The target is a cysteine-rich protein from Pseudomonadota that carries a CPXCG motif. The binder is a nanobody, whose loops CDR1, CDR2 and CDR3 meet a site built from helices, strands and loops.

Target sequence: MATTIENYFQPGWRDQLHTCAACEWKGSSRAMVMELDEDATEYDCPVCENPMLVVLHPDLAQVRAAAAEGNAEAQEQLDIVASAPRPE

Starting nanobody sequence: QVQLQESGGGLVQAGGSLRLSCAASGSTISSFAMGWYRQAPGKQRELVAVIYDGNRRYADSVKGRFTISRDNAKNTVYLQMDSLRPEDTAVYYCNAYNPALTFVEYWGQGTQVTVSS

A model of the two together, with the target as the first chain:
């Protein structure tokens, strides 16, 4: 069963070690097979492709909240919004 | 506004190497998924490589031959292409996609890579 991260700005999820339930491979998301989707990024076991981690992409409200708490990555995203063209 | 400018394309013999660069201006791209796509005449645009959050993914046809990398200090993404083949001939496009801000996506104008046998 894959672990889901619902708070993209939660500290430490990228360094957390996971064990594959199917084949017992161990590692962090940095060593997993990444699949980038519209609403989430899925990380799969590199040995057997079992899904191990799903990280939900933040919405703008979550970005604003994290920036208000001092998250530097979230503030960078707000700076991008300020300079990006408006959606049509 | 982010603007993406590709460079490094050209004509090369089969077996040769090229290094493509994609320089971004207007905003920092460190949080973007940065990708290289290519389109050969009469074909659909296809993913070549993507780098996001320290992870890299490659199309099967280029694994072991191409390497994507990024230099956040220079706001630039690279595609090192080794062991080039005639079927790698295409226009190569740089793409920046922001998973945290899904309405923010940018494309470069493309650079031609031609591999002669």

Residues are numbered sequentially along each chain, not by an antibody scheme. At the start, CDR2 lies against target Arg14, Arg30 and the strand bearing Met34 and Leu36. CDR1 and CDR3 meet the target helix bearing Gln77, Ile80 and Val81, and CDR3 also reaches the target's His57 and Pro58.

All structures and outcomes here come from prediction, with no affinity measured. Each variant is built on and compared with the reference, the best design so far.

## Variant 1: Asp53 to Asn

Asp53 in CDR2 rests against target Arg14 and forms a salt bridge with it. With Asn here, the nanobody is expected to bind about as well as before, and the starting design remains the reference. The neutral amide hydrogen-bonds to target Tyr8 instead, which may offset the lost charge pair.

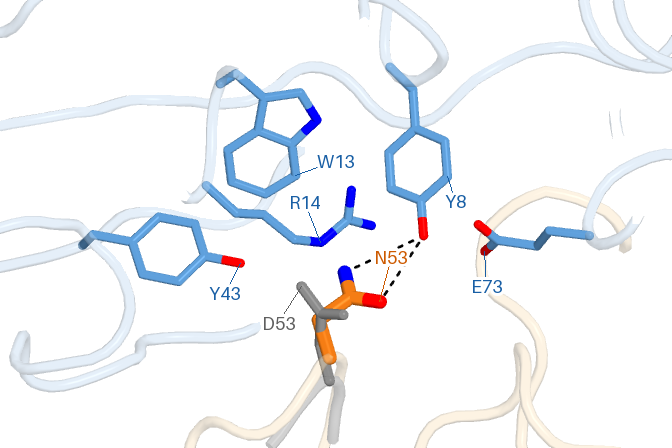
Asp53 to Asn near target Tyr8 and Arg14, with the old side chain gray, the new one orange and target residues blue. The close-ups each come from a single predicted structure, whose polar contacts are dashed; the text counts only contacts that most of the models share.

## Variant 2: Ser30 to Ile and Tyr97 to Arg

Ser30 in CDR1 hydrogen-bonds to target Glu76, while Tyr97 in CDR3 lies against target Leu36. Predicted binding is essentially unchanged, so neither substitution is kept. Ile30 finds no lasting partner, but Arg97 still covers Leu36, probably with its aliphatic stem, and nanobody Ala33 joins it. The Ser30 bond seems dispensable, unless the two changes cancel.

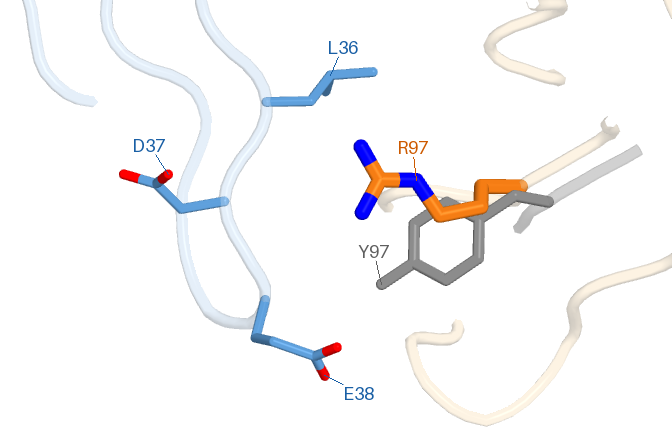
Tyr97 to Arg beside target Leu36, Asp37 and Glu38.

## Variant 3: Asn55 to Ala

Asn55 in CDR2 hydrogen-bonds to the backbone of target Ser29 and Arg30 and leans on Arg30 and Met34. The Ala variant is expected to be a much stronger binder and becomes the reference.

Ala55 forms a backbone-to-backbone hydrogen bond with target Arg30 and nestles against Met34 and Tyr43, although nanobody Tyr52 loses its packing on target Met34 and Leu36. A methyl group probably fits this nonpolar spot better than an amide and lets the main chains approach.

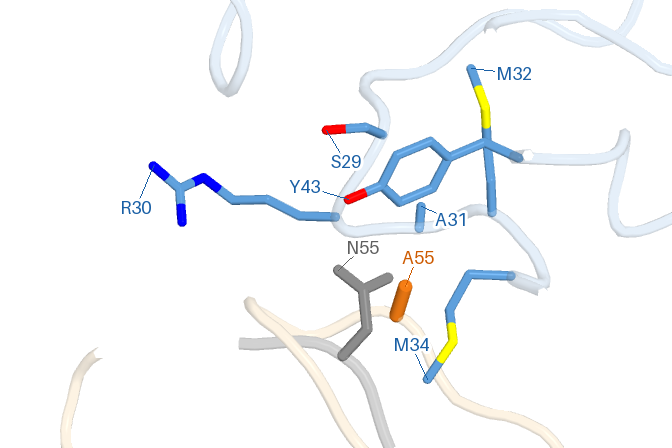
Asn55 to Ala among target Ser29, Arg30, Met34 and Tyr43.

## Variant 4: Phe32 to Ile

Phe32 in CDR1 sits against Ile80 on the target helix. Ile in its place is expected to make a weaker binder and is dropped. It holds no consistent target contact, suggesting that the shorter, branched side chain cannot reach as the ring does. New packing by nanobody Ser31 and Tyr52 apparently does not compensate.

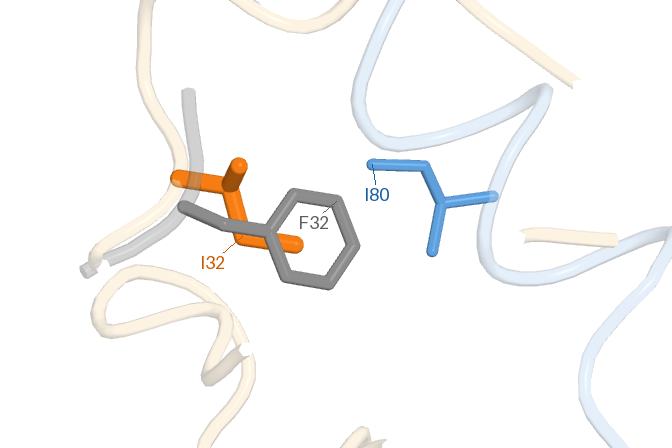
Phe32 to Ile next to target Ile80.

## Variant 5: Ala55 to Ile

Ala55 touches target Met34 and Tyr43, with its backbone bonded to that of Arg30. The Ile variant is expected to be a far weaker binder, so Ala stays. No reliable binding pose emerges, leaving no new contacts to inspect. A branched side chain plausibly overfills the space.

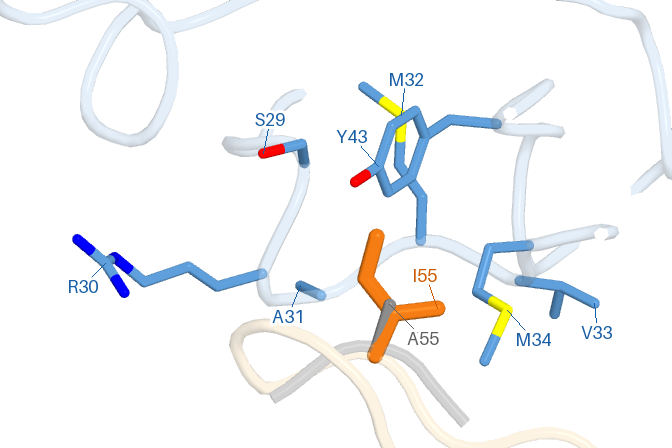
Ala55 to Ile, laid onto the reference pose near target Arg30, Met34 and Tyr43.

## Variant 6: Ala33 to Leu and Ala100 to Pro

Ala33 in CDR1 contacts target Leu36, and Ala100 in CDR3 contacts target Tyr8, Pro58 and Gln77. Together the substitutions are expected to give a weaker binder, and the reference stands.

Pro100 keeps the same partners, and Leu33 adds target Met34. However, nanobody Ser31 shifts its hydrogen bond from target Gln77 to Glu76, nanobody Arg57 loses a salt bridge to target Glu35, and nanobody Pro99 leaves target His57. The interface seems displaced, though this pair cannot show which substitution is responsible.

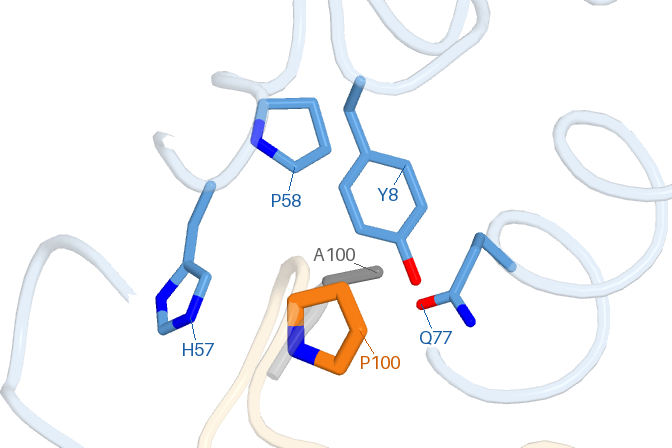
Ala100 to Pro among target Tyr8, His57, Pro58 and Gln77.

## Variant 7: Gly54 to Tyr

Gly54 in CDR2 only grazes target Arg30. With Tyr, the nanobody is expected to be a weaker binder, so Gly is retained. The ring does lie against Arg30, and the contacts do not explain the decline. The loop may need a backbone shape that glycine adopts more easily.

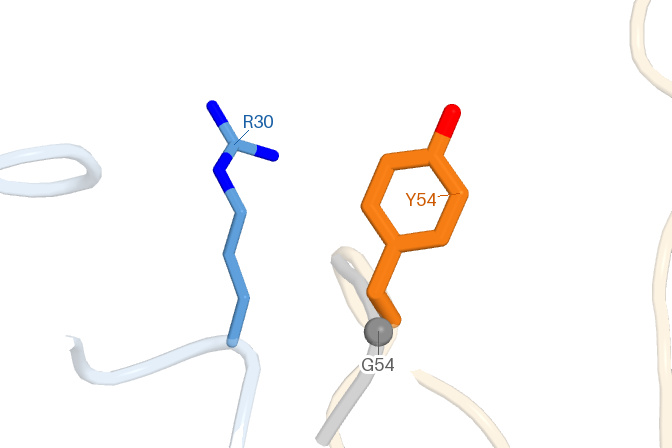
Gly54 to Tyr beside target Arg30.

## Variant 8: Ala55 to Met

This substitution replaces the methyl group resting on target Met34 and Tyr43, beside the backbone bond to Arg30. A much weaker binder is expected, and Ala55 remains. The complex cannot be modelled with confidence. Since flexible Met fares like branched Ile, and Ala also outperforms Asn, size is the likely constraint.

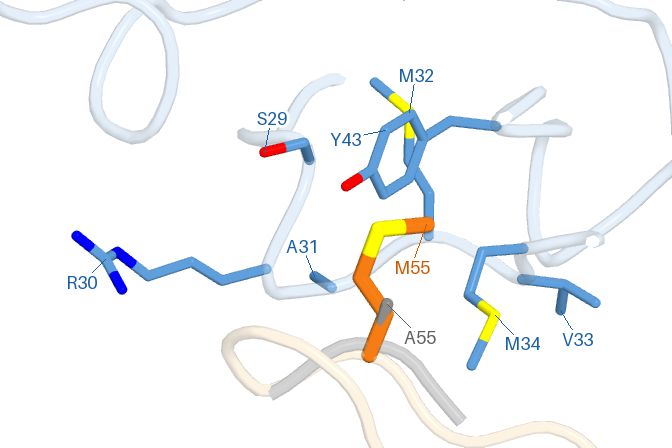
Ala55 to Met, placed on the reference pose near target Arg30, Met34 and Tyr43.

## Variant 9: Asn98 to Val

Asn98 in CDR3 hydrogen-bonds to target Gln77. The Val variant is expected to be a weaker binder and is set aside. Val98 touches Gln77 but has no polar side-chain atoms to bond with it. Nanobody Ser31 also trades Gln77 for target Glu76, and nanobody Ala100 loses touch with Gln77, so Asn98 may organize the contacts around that glutamine.

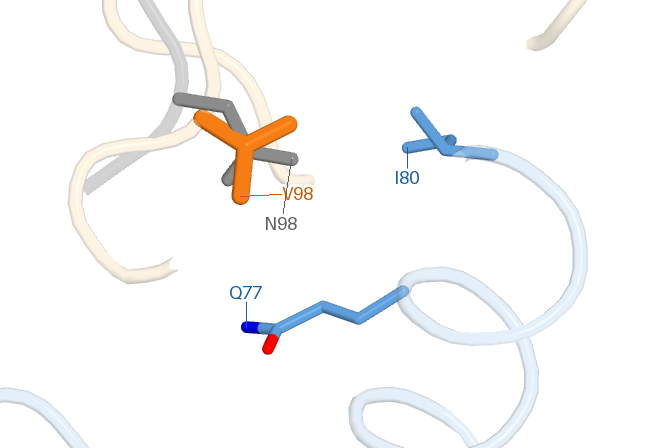
Asn98 to Val near target Gln77 and Ile80.

## Variant 10: Ala33 to Leu and Thr102 to Leu

Ala33 lies against target Leu36, while Thr102 in CDR3 just brushes target Glu38 and His57. This combination is expected to be a far weaker binder and is not kept. It yields no dependable pose. Leu33 appears in two unfavorable pairs, hinting at crowding, but Leu102 could also contribute by placing a nonpolar group beside an acidic loop.

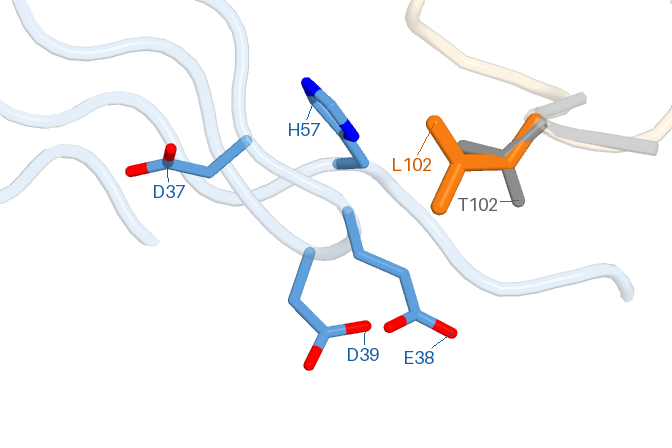
Thr102 to Leu near target Asp37, Glu38, Asp39 and His57.

## Variant 11: Leu101 to Ile

Leu101 in CDR3 spans Gln77, Ile80 and Val81 on the target helix. Its isomer Ile is expected to give a weaker binder, and Leu stays. Ile101 retains Gln77 and Val81 but loses Ile80. Branching closer to the backbone probably spoils the fit, despite similar hydrophobicity.

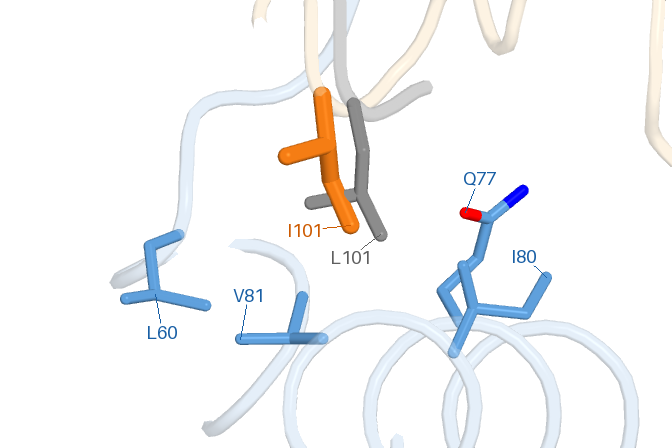
Leu101 to Ile beside target Leu60, Gln77, Ile80 and Val81.

## Variant 12: Arg56 to Thr and Ala100 to Gly

Arg56 in CDR2 makes only glancing contact with target Met32, Val33 and Met34, whereas Ala100 sits against target Tyr8, Pro58 and Gln77. The variant is expected to be a weaker binder, leaving the reference unchanged.

Thr56 gains a main-chain hydrogen bond with target Met34. Gly100 bonds to target His57 through its backbone but gives up the packing Ala provided. That loss and added flexibility are plausible costs, though neither substitution is tested alone.

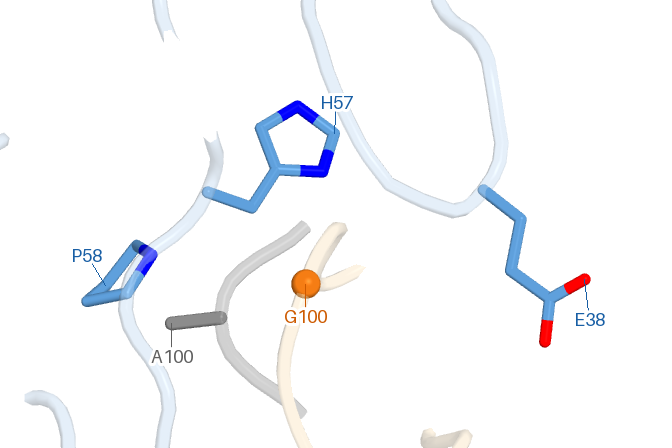
Ala100 to Gly near target Glu38, His57 and Pro58, with the reference nanobody laid onto the variant's pose.

## Variant 13: Asn98 to Leu

Here Leu replaces the Asn98 amide that bonds to target Gln77. The result is expected to be a weaker binder, so Asn is kept. Leu98 rests on Gln77, while nanobody Ser31, Ala100 and Leu101 lose their contacts with it. The resemblance to Val suggests that this position needs hydrogen bonding more than nonpolar bulk.

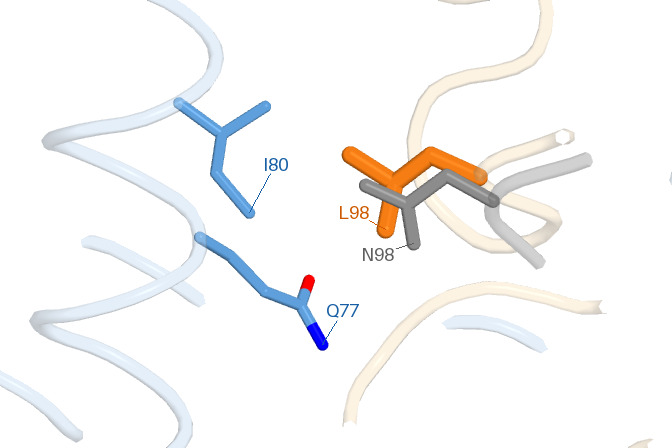
Asn98 to Leu beside target Gln77 and Ile80.

## Variant 14: Pro99 to Tyr

Pro99 in CDR3 lies against target His57. Tyr here is expected to produce a weaker binder and is not adopted. It hydrogen-bonds to target Tyr8 and Glu73 and contacts Tyr8, His57 and Pro58. These richer contacts do not account for the outcome, though accommodating a large ring might strain the loop.

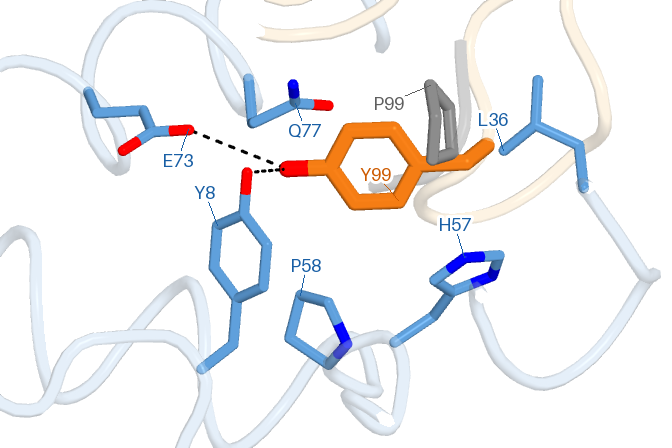
Pro99 to Tyr among target Tyr8, His57, Pro58 and Glu73.

## Variant 15: Arg56 to Thr and Pro99 to Leu

Arg56 skims target Met32, Val33 and Met34, and Pro99 rests on target His57. This pair is expected to make a stronger binder, and both substitutions enter the reference.

Thr56 again bonds backbone to backbone with target Met34, while Leu99 only lightly touches its surroundings, including target Leu36 and His57. Nanobody Tyr52 gains a hydrogen bond to target Arg14 and packing on Met34, and nanobody Asp53 shifts its packing from Arg14 to target Arg30. Better seating of CDR2 may contribute, since threonine suits strand-like backbones, but the credit cannot be divided.

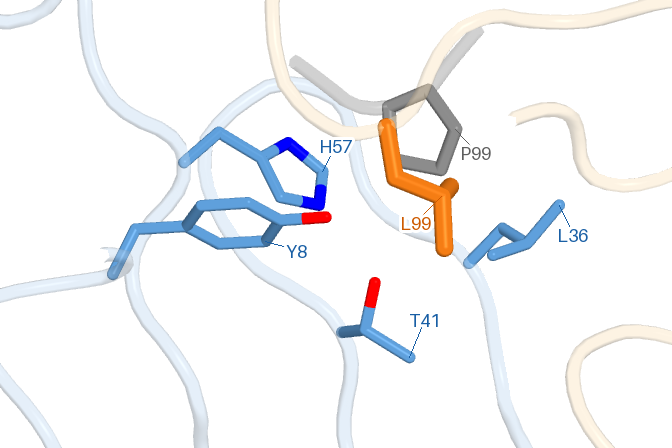
Pro99 to Leu near target Tyr8, Leu36, Thr41 and His57.

## Variant 16: Ala100 to Pro

Ala100 still contacts target Tyr8, Pro58 and Gln77. With Pro, the nanobody is expected to be a stronger binder and becomes the reference.

Pro100 keeps those partners and adds target His57, which nanobody Thr102 releases. Nanobody Tyr97 and Leu99 settle on target Leu36, and nanobody Thr56 gains a backbone bond with target Met32. The ring probably fills the space and stiffens CDR3. Its different showing in variant 6 could reflect Leu33 there, or the different residues at 56 and 99.

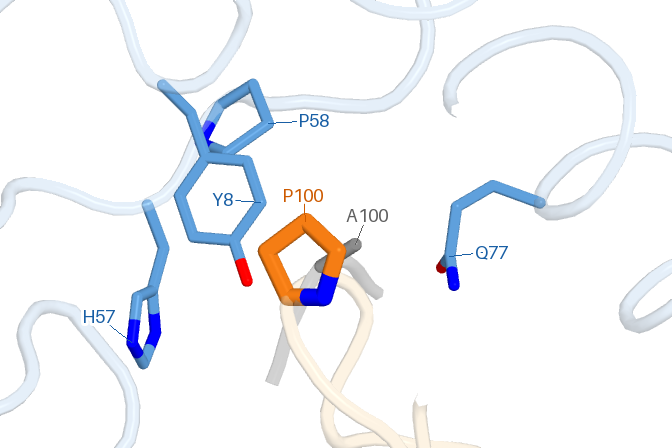
Ala100 to Pro amid target Tyr8, His57, Pro58 and Gln77.

## Variant 17: Asn98 to Leu and Thr102 to Leu

Asn98 bonds to target Gln77 and touches Ile80, while Thr102 makes faint contact with target Asp37, Glu38 and His57. A weaker binder is expected, and the reference holds.

Leu98 lies on target Gln77 and Ile80, and Leu102 on Glu38 and His57. Gln77 loses its hydrogen bonds with nanobody residue 98, Ser31 and the Leu101 backbone, and nanobody Tyr97 leaves target Leu36. This echoes Leu98 alone, so the effect of Leu102 remains uncertain.

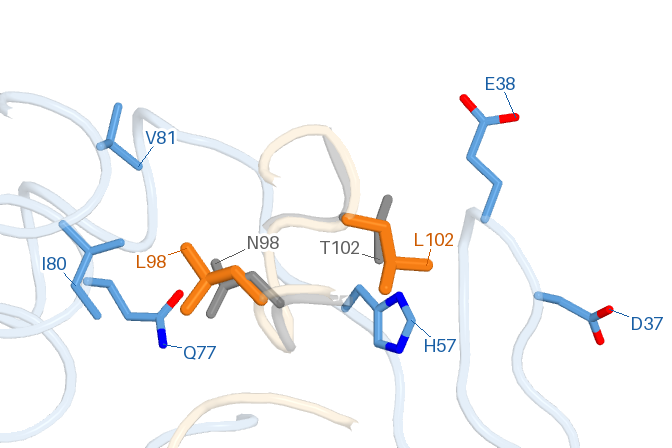
Asn98 to Leu and Thr102 to Leu near target Glu38, His57, Gln77 and Ile80.

## What the target wants

The best design is variant 16, carrying Asn55 to Ala, Arg56 to Thr, Pro99 to Leu and Ala100 to Pro. Its interface is confidently modelled, and it is expected to be a much stronger binder than the starting nanobody.

Final sequence: QVQLQESGGGLVQAGGSLRLSCAASGSTISSFAMGWYRQAPGKQRELVAVIYDGATRYADSVKGRFTISRDNAKNTVYLQMDSLRPEDTAVYYCNAYNLPLTFVEYWGQGTQVTVSS

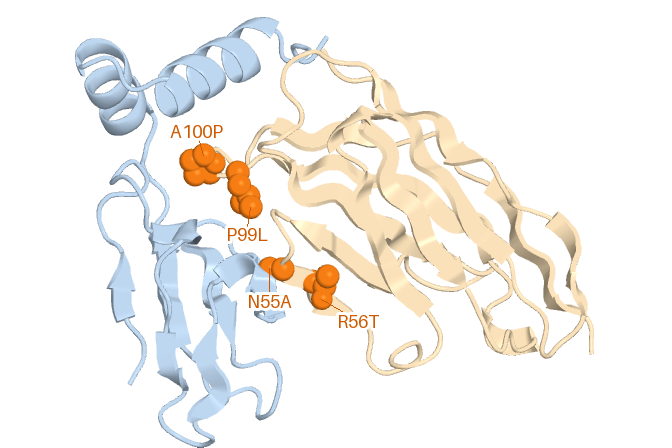
The final complex, with the target pale blue, the nanobody pale orange and side chains that differ from the start as orange spheres.

The predictions favor a compact CDR2 that bonds backbone to backbone with target Arg30, Met32 and Met34. Small Ala55 is the clearest preference, alongside Gly54, with Thr56 favored together with Leu99. Nanobody Asp53 pairs with target Arg14 and Arg30, although Asn served equally well in the starting design.

Along the target helix, the predictions favor aromatic Phe32 against Ile80, polar Asn98 and Ser31 bonded to Gln77, and Leu over Ile at nanobody position 101. Nearby, Leu99 covers target Leu36, and Pro100 fits among target Tyr8, His57 and Pro58.

They disfavor bulk at nanobody position 55 above all, along with Tyr at 54 or 99 and nonpolar replacements for Asn98. Leu33, Gly100 and Leu102 are suspect, but appear only in pairs. Close fit and preserved hydrogen bonds seem to matter more to this target than added contact.